Designing an antibody against a Gynuella sunshinyii protein

The target is a putative transcriptional regulator from Gynuella sunshinyii, or possibly one domain of it: MRKQLPDNIHLNIFPLPPVLSQQQFSEYVGVSSDTVRGWVEQRTLPTIKIGRQRYINIVGLTDALNNGKSRFCKGDYKS

The starting binder is an antibody Fv: VH: QVQLQESGPGLVKPSETLSLTCSVSGGSLRDYRWTWIRQPPGKGLEWVGYIYYSGTAEYNPSLKSRITISVAPSKNHFSLELTSMTAADTAVYYCARPKAPLTGSLEYWGQGTLVTVSS VL: DIVMTQSPVSLPVTPGEPASISCNSSQSLLGYFNLNYLDWYLQKPGQSPKLMIYLASNRAFGVPDRFSGSGSGTDFTLKISRVEAEDVGVYYCMQSVEPPYTFGPGTRVDIK

Predicted starting complex, target first:
């Protein structure tokens, strides 16, 4: 049985750019940039590498949420 | 820095419509859940609803048939209309903005405006 | 709707002593990114509410480090390590995991 998505996260209603820097993502979620960096380093979120920088893949994140992913764990994503 | 201020009438007759405006300075209306909260005198806080800049809104089900929240982008305002007012709607009304776009943690608040429903 | 409860209803304190306020929710407040969508507000007499703690455990801007929040899921606690006179007021918890957002009934903290 799929877990119901929380209503207070409305990615389809509040358009986000398809790619966000880690700093930008931290500002949207309301956590520190160090917290987001930790998530990225532990492969907790889908990312894309552009040059030397690793960005949050909002398209991948939105797809995961729409498919019922509600728990994001260390190592969920591979580079 | 972001500042919010409520404006509107302090006295409303029973059955009439309340219309409040929240003026936003020091920031854009984009990205946030622009929120209305109310508090009857001597009582707790009640969430009324919020609106995104896009016009998408969420309302408290207890008030849903009587509420309209809207944005006025050219004036950097958002507003609340509450129809069919009764004594139970007497409260201080606050507008507020969350800390971040994807959270409801209300960091900025207006000073509040008392609305009294009396004949 | 998620029902929020608080205890105690009233908390008389002596300055310099610790204080603790509990907040409980009828459903888990754990949302996206393993965050708990629970906030604490202080409303001083005659003032607008002020955000004190957000996402269960983060101090808001300008909030002294004597304030701390903890808990997860359905059980949350606000602690003041040493109460000061300016900490008097009504403390509310609020969930923002899903609309309608709901507040606890408040805990009045007062100097005895």
């Amino acid at each position: 049985m799929r877990k119901q998505l929380p209503d207070n996260i409305h990615l389809n209603i509040f358009p986000l750019p398809p790619v966000l820097s880690q700093q930008q993502f931290s500002e949207y979620v309301g956590v520190s940039s160090d917290t987001v960096r930790g998530w990225v380093e532990q492969r907790t979120l889908p990312t894309i590498k552009i040059g030397r920088q690793r960005y949050i893949n909002i398209v991948g994140l939105t797809d995961a949420l729409n498919n019922g992913k509600s728990r994001f764990c260390k190592g969920d994503y591979k580079s | 820095q972001v500042q919010l201020q409520e404006s509107g009438p302090g006295l409303v007759k029973p059955s009439e419509t309340l219309s409040l405006t929240c003026s936003v300075s020091g920031g854009s209306l984009r990205d946030y859940r622009w929120t209305w909260i109310r508090q009857p005198p001597g009582k707790g806080l009640e969430w009324v609803g919020y609106i995104y800049y896009s016009g998408t809104a969420e309302y408290n089900p207890s008030l849903k048939s009587r509420i309209t929240i809207s944005v006025a982008p050219s004036k950097n305002h958002f507003s609340l209309e509450l129809t069919s007012m009764t004594a139970a709607d007497t409260a201080v009304y606050y507008c507020a903005r969350p800390k971040a776009p994807l959270t409801g943690s209300l960091e900025y608040w207006g000073q509040g405006t008392l609305v009294t429903v009396s004949s | 709707d998620i029902v929020m409860t608080q205890s105690p209803v009233s908390l008389p304190v002596t300055p310099g002593e610790p204080a603790s306020i509990s907040c409980n929710s009828s459903q888990s407040l754990l949302g996206y990114f393993n965050l708990n969508y629970l906030d604490w507000y202080l409303q001083k007499p005659g003032q607008s509410p002020k955000l004190m703690i957000y996402l269960a455990s983060n101090r808001a801007f300008g909030v002294p480090d004597r304030f701390s929040g903890s808990g997860s899921g359905t059980d949350f606690t606000l602690k003041i390590s040493r109460v000061e006179a300016e900490d008097v007021g009504v403390y509310y918890c609020m969930q923002s995991v899903e609309p309608p957002y709901t507040f606890g009934p408040g805990t009045r903290v007062d100097i005895k």

Binder residues carry H: for the heavy chain or L: for the light chain, and target residues have no prefix. Numbering is sequential along each chain. Every structure, and every gain, loss or tie described here, is computed rather than measured.

The site combines helix residues, including F25, Y28, V29, W39, L61 and L65, with loops running from P6 to L16 and from S70 to C73. At the start, the heavy chain lies against I13, F14 and Y28, CDR-L1 covers a hydrophobic patch around W39, and CDR-L3 meets D7 and N8. Each mutant is built from and compared with the reference, the best design so far.

1. What does H:Y52F do in CDR-H2? It is predicted to be neutral, and the reference stays. Phenylalanine packs against I13 and F14 just as tyrosine does, which suggests that the hydroxyl adds little in this setting.

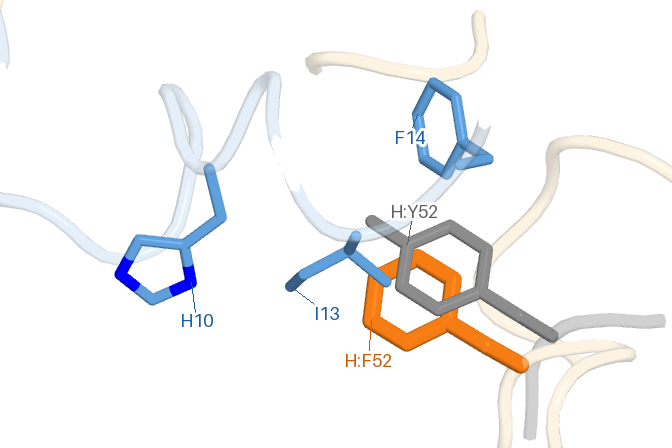
H:Y52F beside target H10, I13 and F14, with the old side chain gray, the new one orange and target residues blue. Dashes in these pictures mark polar contacts in a single prediction; some don't hold up in repeat predictions, and the text doesn't count them.

2. How does H:P101E + H:L102F + L:Y32W fare? It ranks lower and is dropped. In the reference, H:P101 and H:L102 of CDR-H3 rest on F14 and Y28, while L:Y32 of CDR-L1 lies against L5, P6, I9 and L65. The mutant cannot be placed reliably, so its contacts are unknown. A new charge and larger rings may disturb these mostly nonpolar surfaces, but no single mutation can be blamed.

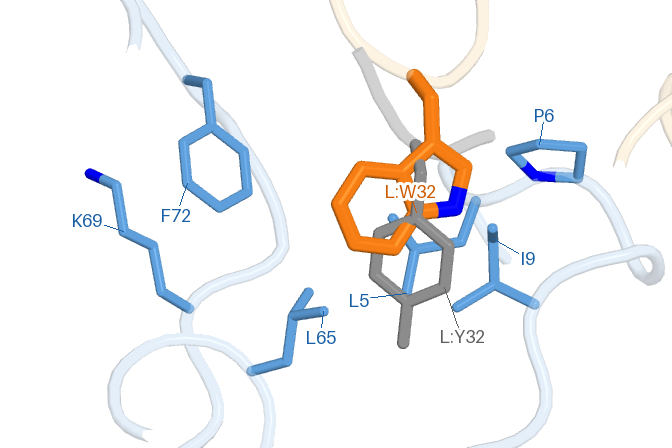
L:Y32W with target L5, P6, I9, L65, K69 and F72.

3. What follows from L:G31F + L:F33H + L:S96K? The mutant is predicted to destabilize the complex greatly and is discarded. L:G31 only grazes S70, but L:F33 sits among F25, V29, W39, L45, L61 and F72, and the backbone of L:S96 hydrogen-bonds to N8. No dependable binding arrangement emerges for the mutant. A polar histidine plausibly suits that hydrophobic pocket poorly, although the added bulk or charge at the other positions could also matter.

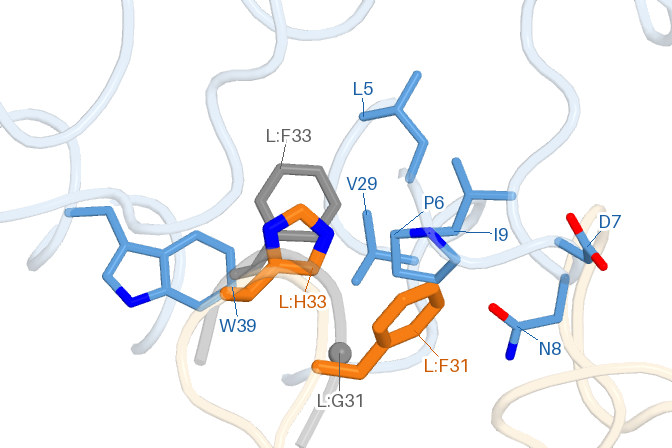
L:F33H and L:G31F, laid onto the earlier design's pose, with target I9, V29, W39 and nearby residues.

4. Where does H:D31E + L:Y32V rank? It ranks higher and becomes the reference. L:V32 keeps I9 and L65, gives up L5 and P6, and reaches S70 and F72, pairing its backbone with that of F72. L:N34 also gains contact with R71, so the smaller side chain may let CDR-L1 settle against this target loop. In CDR-H1, H:E31 merely brushes F14, on which the aspartate packs, and H:P101 loses F14 too. The share of each mutation is unknown.

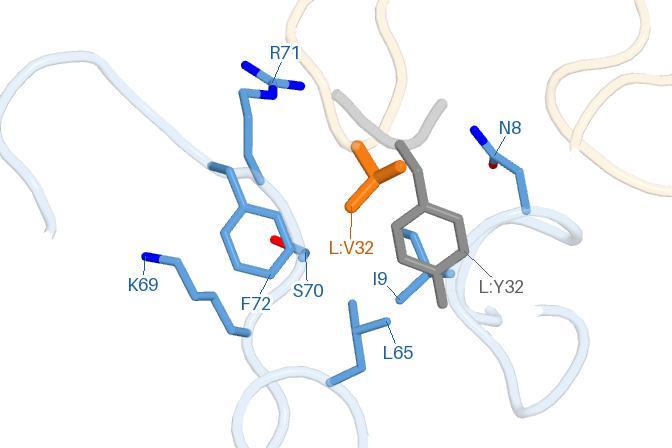
L:Y32V with target I9, L65, S70, F72 and their neighbours.

5. What is the effect of H:Y52W + L:Y101L? The pair is predicted to be deleterious and is not kept. H:Y52 has no consistent contact in this reference, whereas tryptophan packs on H10, I13 and F14. In CDR-L3, however, leucine loses the packing and hydrogen bond that L:Y101 makes with D7. The L:V32 backbone bond and the L:N34 contact with R71 also disappear. These light-chain losses may outweigh the new packing.

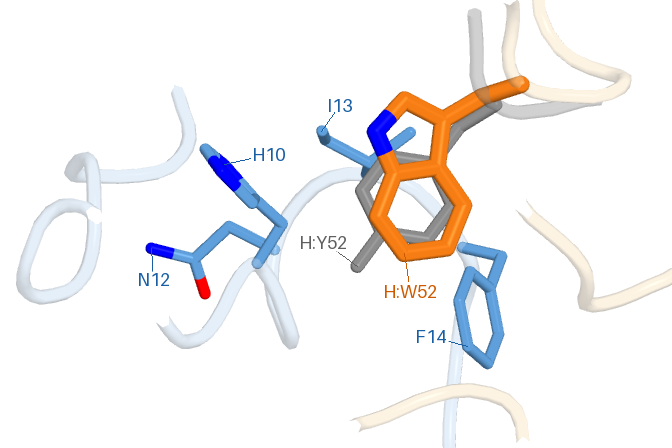
H:Y52W with target H10, N12, I13 and F14.

6. How does L:L30Y compare? It is predicted to bind more weakly, so leucine stays. Either side chain packs on R71, but with tyrosine L:V32 loses its backbone bond to F72, L:N34 loses R71 and L:L35 loses V31. The larger ring appears to shift the rest of CDR-L1 without gaining a new partner.

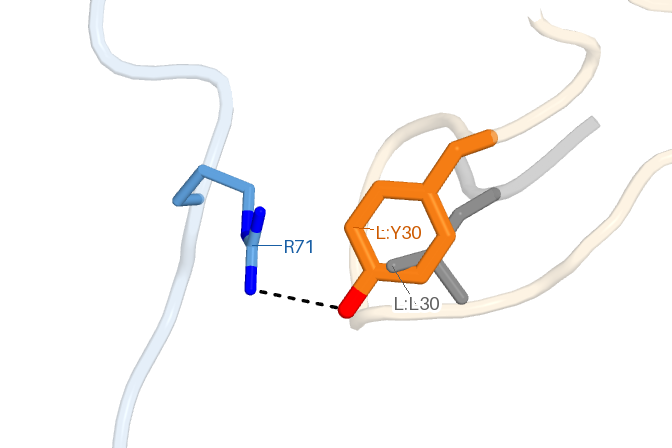
L:L30Y beside target R71.

7. What happens with the framework mutation L:Y54N? It ranks lower and is set aside. Both residues make only glancing contact with G30, and elsewhere L:N34 loses R71. The direct contacts do not explain the result, though the ring may help support nearby binder loops.

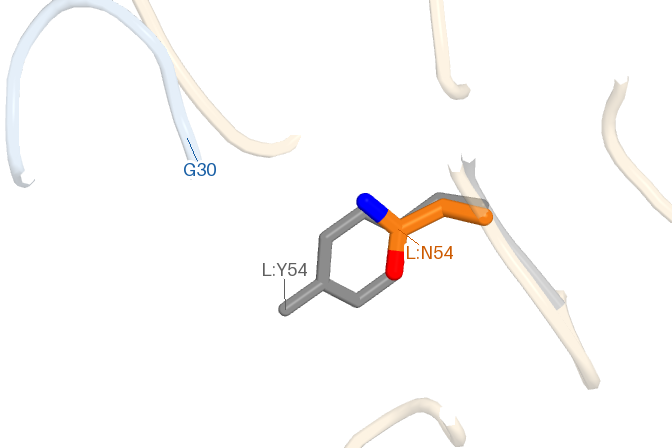
L:Y54N beside target G30.

8. What comes of H:S54E + H:L102W? This pair is predicted to stabilize the complex and is carried forward. H:L102 packs on Y28 and V29 and forms a backbone hydrogen bond with Y28. Tryptophan keeps all of this and extends to N8, I9, H10, L11, L16 and F25, suggesting that its broad ring fills space left open by leucine. In CDR-H2, H:E54 reaches F14, where serine has no lasting contact, so either mutation may contribute.

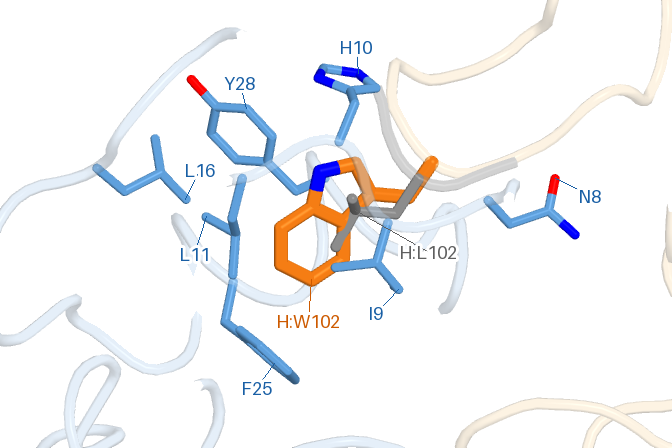
H:L102W among target N8, I9, H10, L11, L16, F25 and Y28.

9. How does H:T56V + L:L30I + L:F33Y perform? It ranks far lower, leaving the reference unchanged. In the reference, H:T56 packs on I13, L:L30 skims R71, and L:F33 occupies its hydrophobic pocket. The mutant's position on the target is uncertain. Burying a tyrosine hydroxyl could be costly, which would fit the histidine result in mutant 3, but neither mutant changes L:F33 alone.

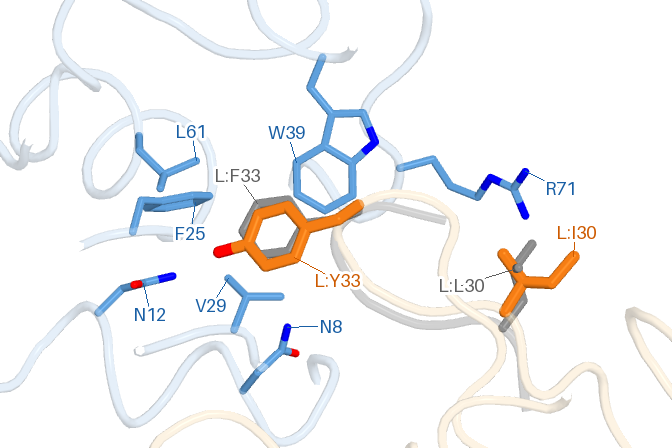
L:F33Y and L:L30I with target F25, V29, W39, L61, R71 and nearby residues.

10. What does L:P99S do in CDR-L3? It is predicted to be beneficial and gives the new reference. Proline packs on D7, while serine hardly meets it, so the contacts do not account for the gain. Removing the proline ring frees a backbone NH and loosens the loop, which might suit this polar edge.

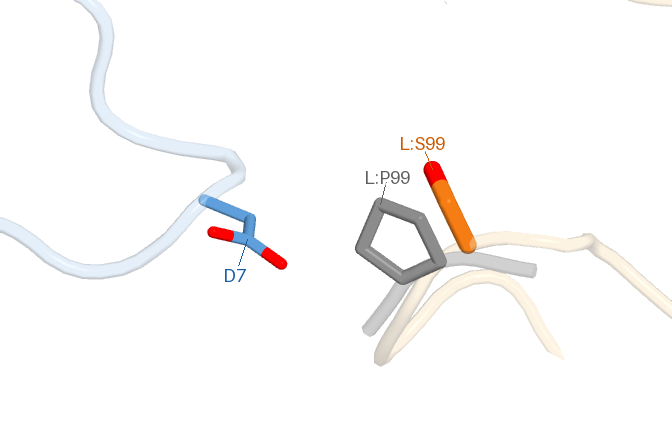
L:P99S beside target D7.

11. What results from H:Y52F + H:A100R? The mutant is predicted to bind much more weakly and is rejected. H:Y52 now hydrogen-bonds to H10, and phenylalanine loses both that bond and contact with F14. H:A100 lightly touches the stretch from E27 to G30, whereas arginine packs only on G30. H:R33 and L:S99 gain bonds to D7, but acidic H:E58 also approaches that acidic residue, and H:E54, H:W102 and L:F33 each lose packing. Since H:Y52F is neutral in mutant 1, crowding by arginine is a reasonable suspect, but the hydroxyl may matter more in this reference.

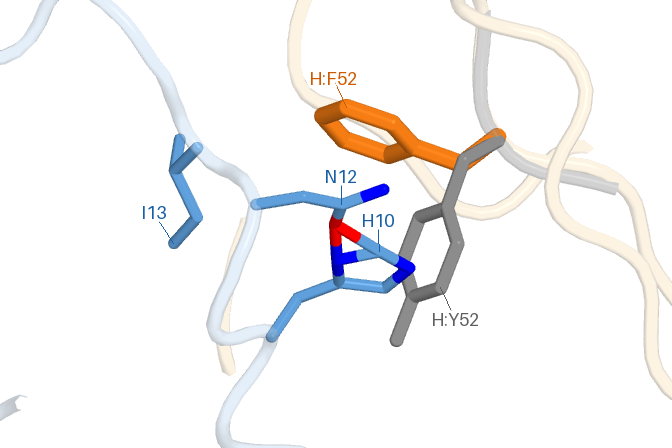
H:Y52F, with the old binder laid onto the new pose, beside target H10, N12 and I13.

12. Where does H:R33K + L:N34G stand? It ranks about level with the reference and is not adopted. H:R33 of CDR-H1 packs on N8, and lysine adds hydrogen bonds to N8 and the D7 backbone. Glycine gives up the bond from L:N34 to the F72 backbone. Elsewhere, H:W102 gains N8 and L:V32 regains its bond to F72, while H:E58 nears the like charge of D7. Gains and losses may cancel.

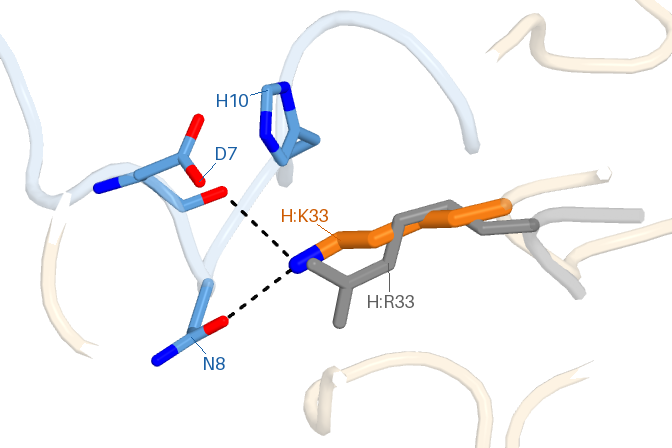
H:R33K with target D7, N8 and H10.

13. What about H:R33K + H:Y50H + L:L55F? This mutant is predicted to bind more tightly and becomes the reference. H:K33 replaces packing on N8 with a hydrogen bond. In CDR-L2, L:F55 lies against G30 and V31, which leucine only grazes. Neither H:Y50 nor H:H50 holds a steady target contact. New hydrogen bonds link H:P101 to H10, L:S99 to D7 and L:Y101 to N8. The set seems to fit this polar loop better, though no mutation earns the credit alone.

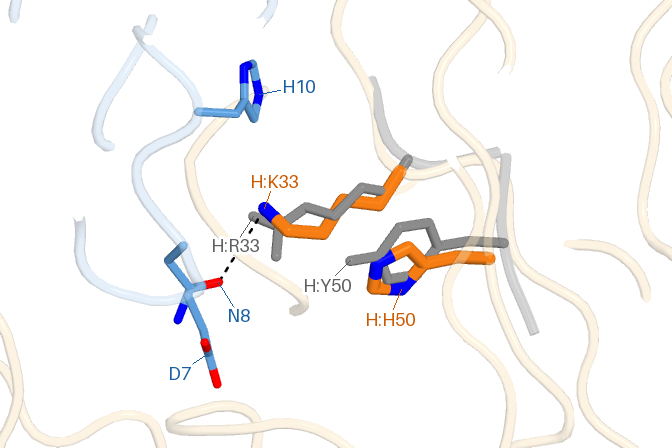
H:R33K and H:Y50H with target D7, N8 and H10.

14. How does H:L29I + H:E31D + H:W102L turn out? It is predicted to be strongly deleterious and is dropped. H:E31 now hydrogen-bonds to H10 and Y28, while the shorter aspartate only packs on F14. H:L102 retains the Y28 backbone bond and touches F14, but loses I9, H10, L16 and F25. Neither residue at H:29 keeps contact with the target. H:P101 and L:L30 gain some packing, but H:K33 loses its bond to N8, and H:Y53 and H:E54 leave F14. Reduced reach at H:31 and H:102 is a likely explanation.

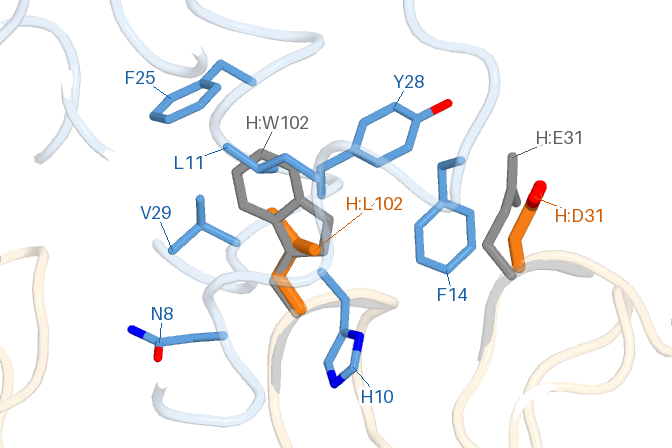
H:W102L and H:E31D with target H10, L11, F14, F25, Y28 and nearby residues.

15. What is the outcome of H:K99G + L:Y37F + L:E98T? It ranks far lower and is not retained. Glycine loses the faint contact of H:K99 with G30, L:F37 adds I9 to the tyrosine's packing on N8, and L:T98 brushes D7 as glutamate does. These small differences hardly explain the drop. H:K33, H:E54 and H:T56 all lose contacts, however, hinting that the heavy chain shifts, perhaps because glycine loosens CDR-H3.

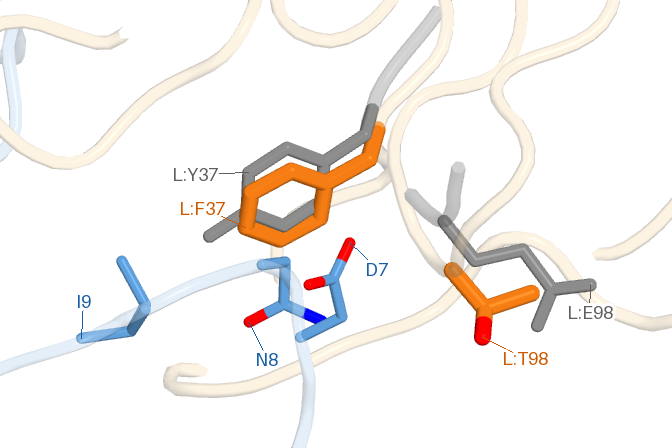
L:Y37F and L:E98T with target D7, N8 and I9.

The best design is mutant 13, which carries H:D31E + H:R33K + H:Y50H + H:S54E + H:L102W + L:Y32V + L:L55F + L:P99S. It ranks far higher than the start, and its interface is predicted with confidence.

Its sequences are: VH: QVQLQESGPGLVKPSETLSLTCSVSGGSLREYKWTWIRQPPGKGLEWVGHIYYEGTAEYNPSLKSRITISVAPSKNHFSLELTSMTAADTAVYYCARPKAPWTGSLEYWGQGTLVTVSS VL: DIVMTQSPVSLPVTPGEPASISCNSSQSLLGVFNLNYLDWYLQKPGQSPKLMIYFASNRAFGVPDRFSGSGSGTDFTLKISRVEAEDVGVYYCMQSVESPYTFGPGTRVDIK

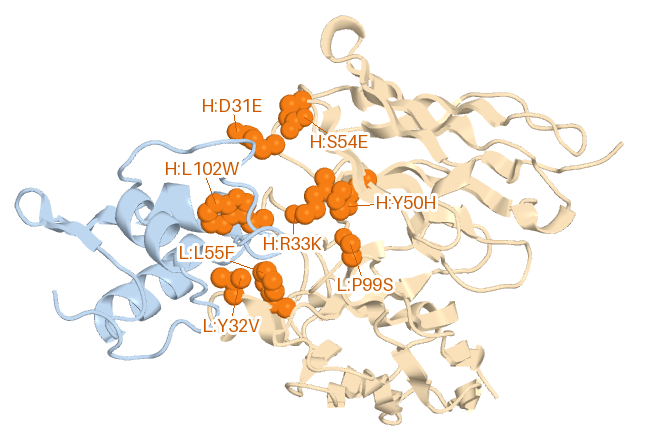
The whole final complex, with the target pale blue, the binder pale orange and side chains that differ from the start as orange spheres.

Against this target, the predictions favor two hydrophobic anchors: tryptophan at H:102, among L11, L16, F25 and Y28, and phenylalanine at L:33, in the pocket lined by W39, L45, L61 and F72. Around them, they favor a compact valine at L:32, leucine at L:30, aromatic rings at L:54 and L:55, and CDR-H2 packing across I13 and F14. The polar residues D7, N8 and H10 are best served by hydrogen-bond partners, supplied by H:E31, H:K33, L:Y101 and the backbones of H:P101, L:S96 and L:S99.

The predictions discourage a bulky ring at L:30 and asparagine at L:54. They also caution against a polar ring at L:33, a long charged side chain at H:100, glycine at H:99 and shrinking the residues at H:31 and H:102 again, although these warnings all come from combined mutations.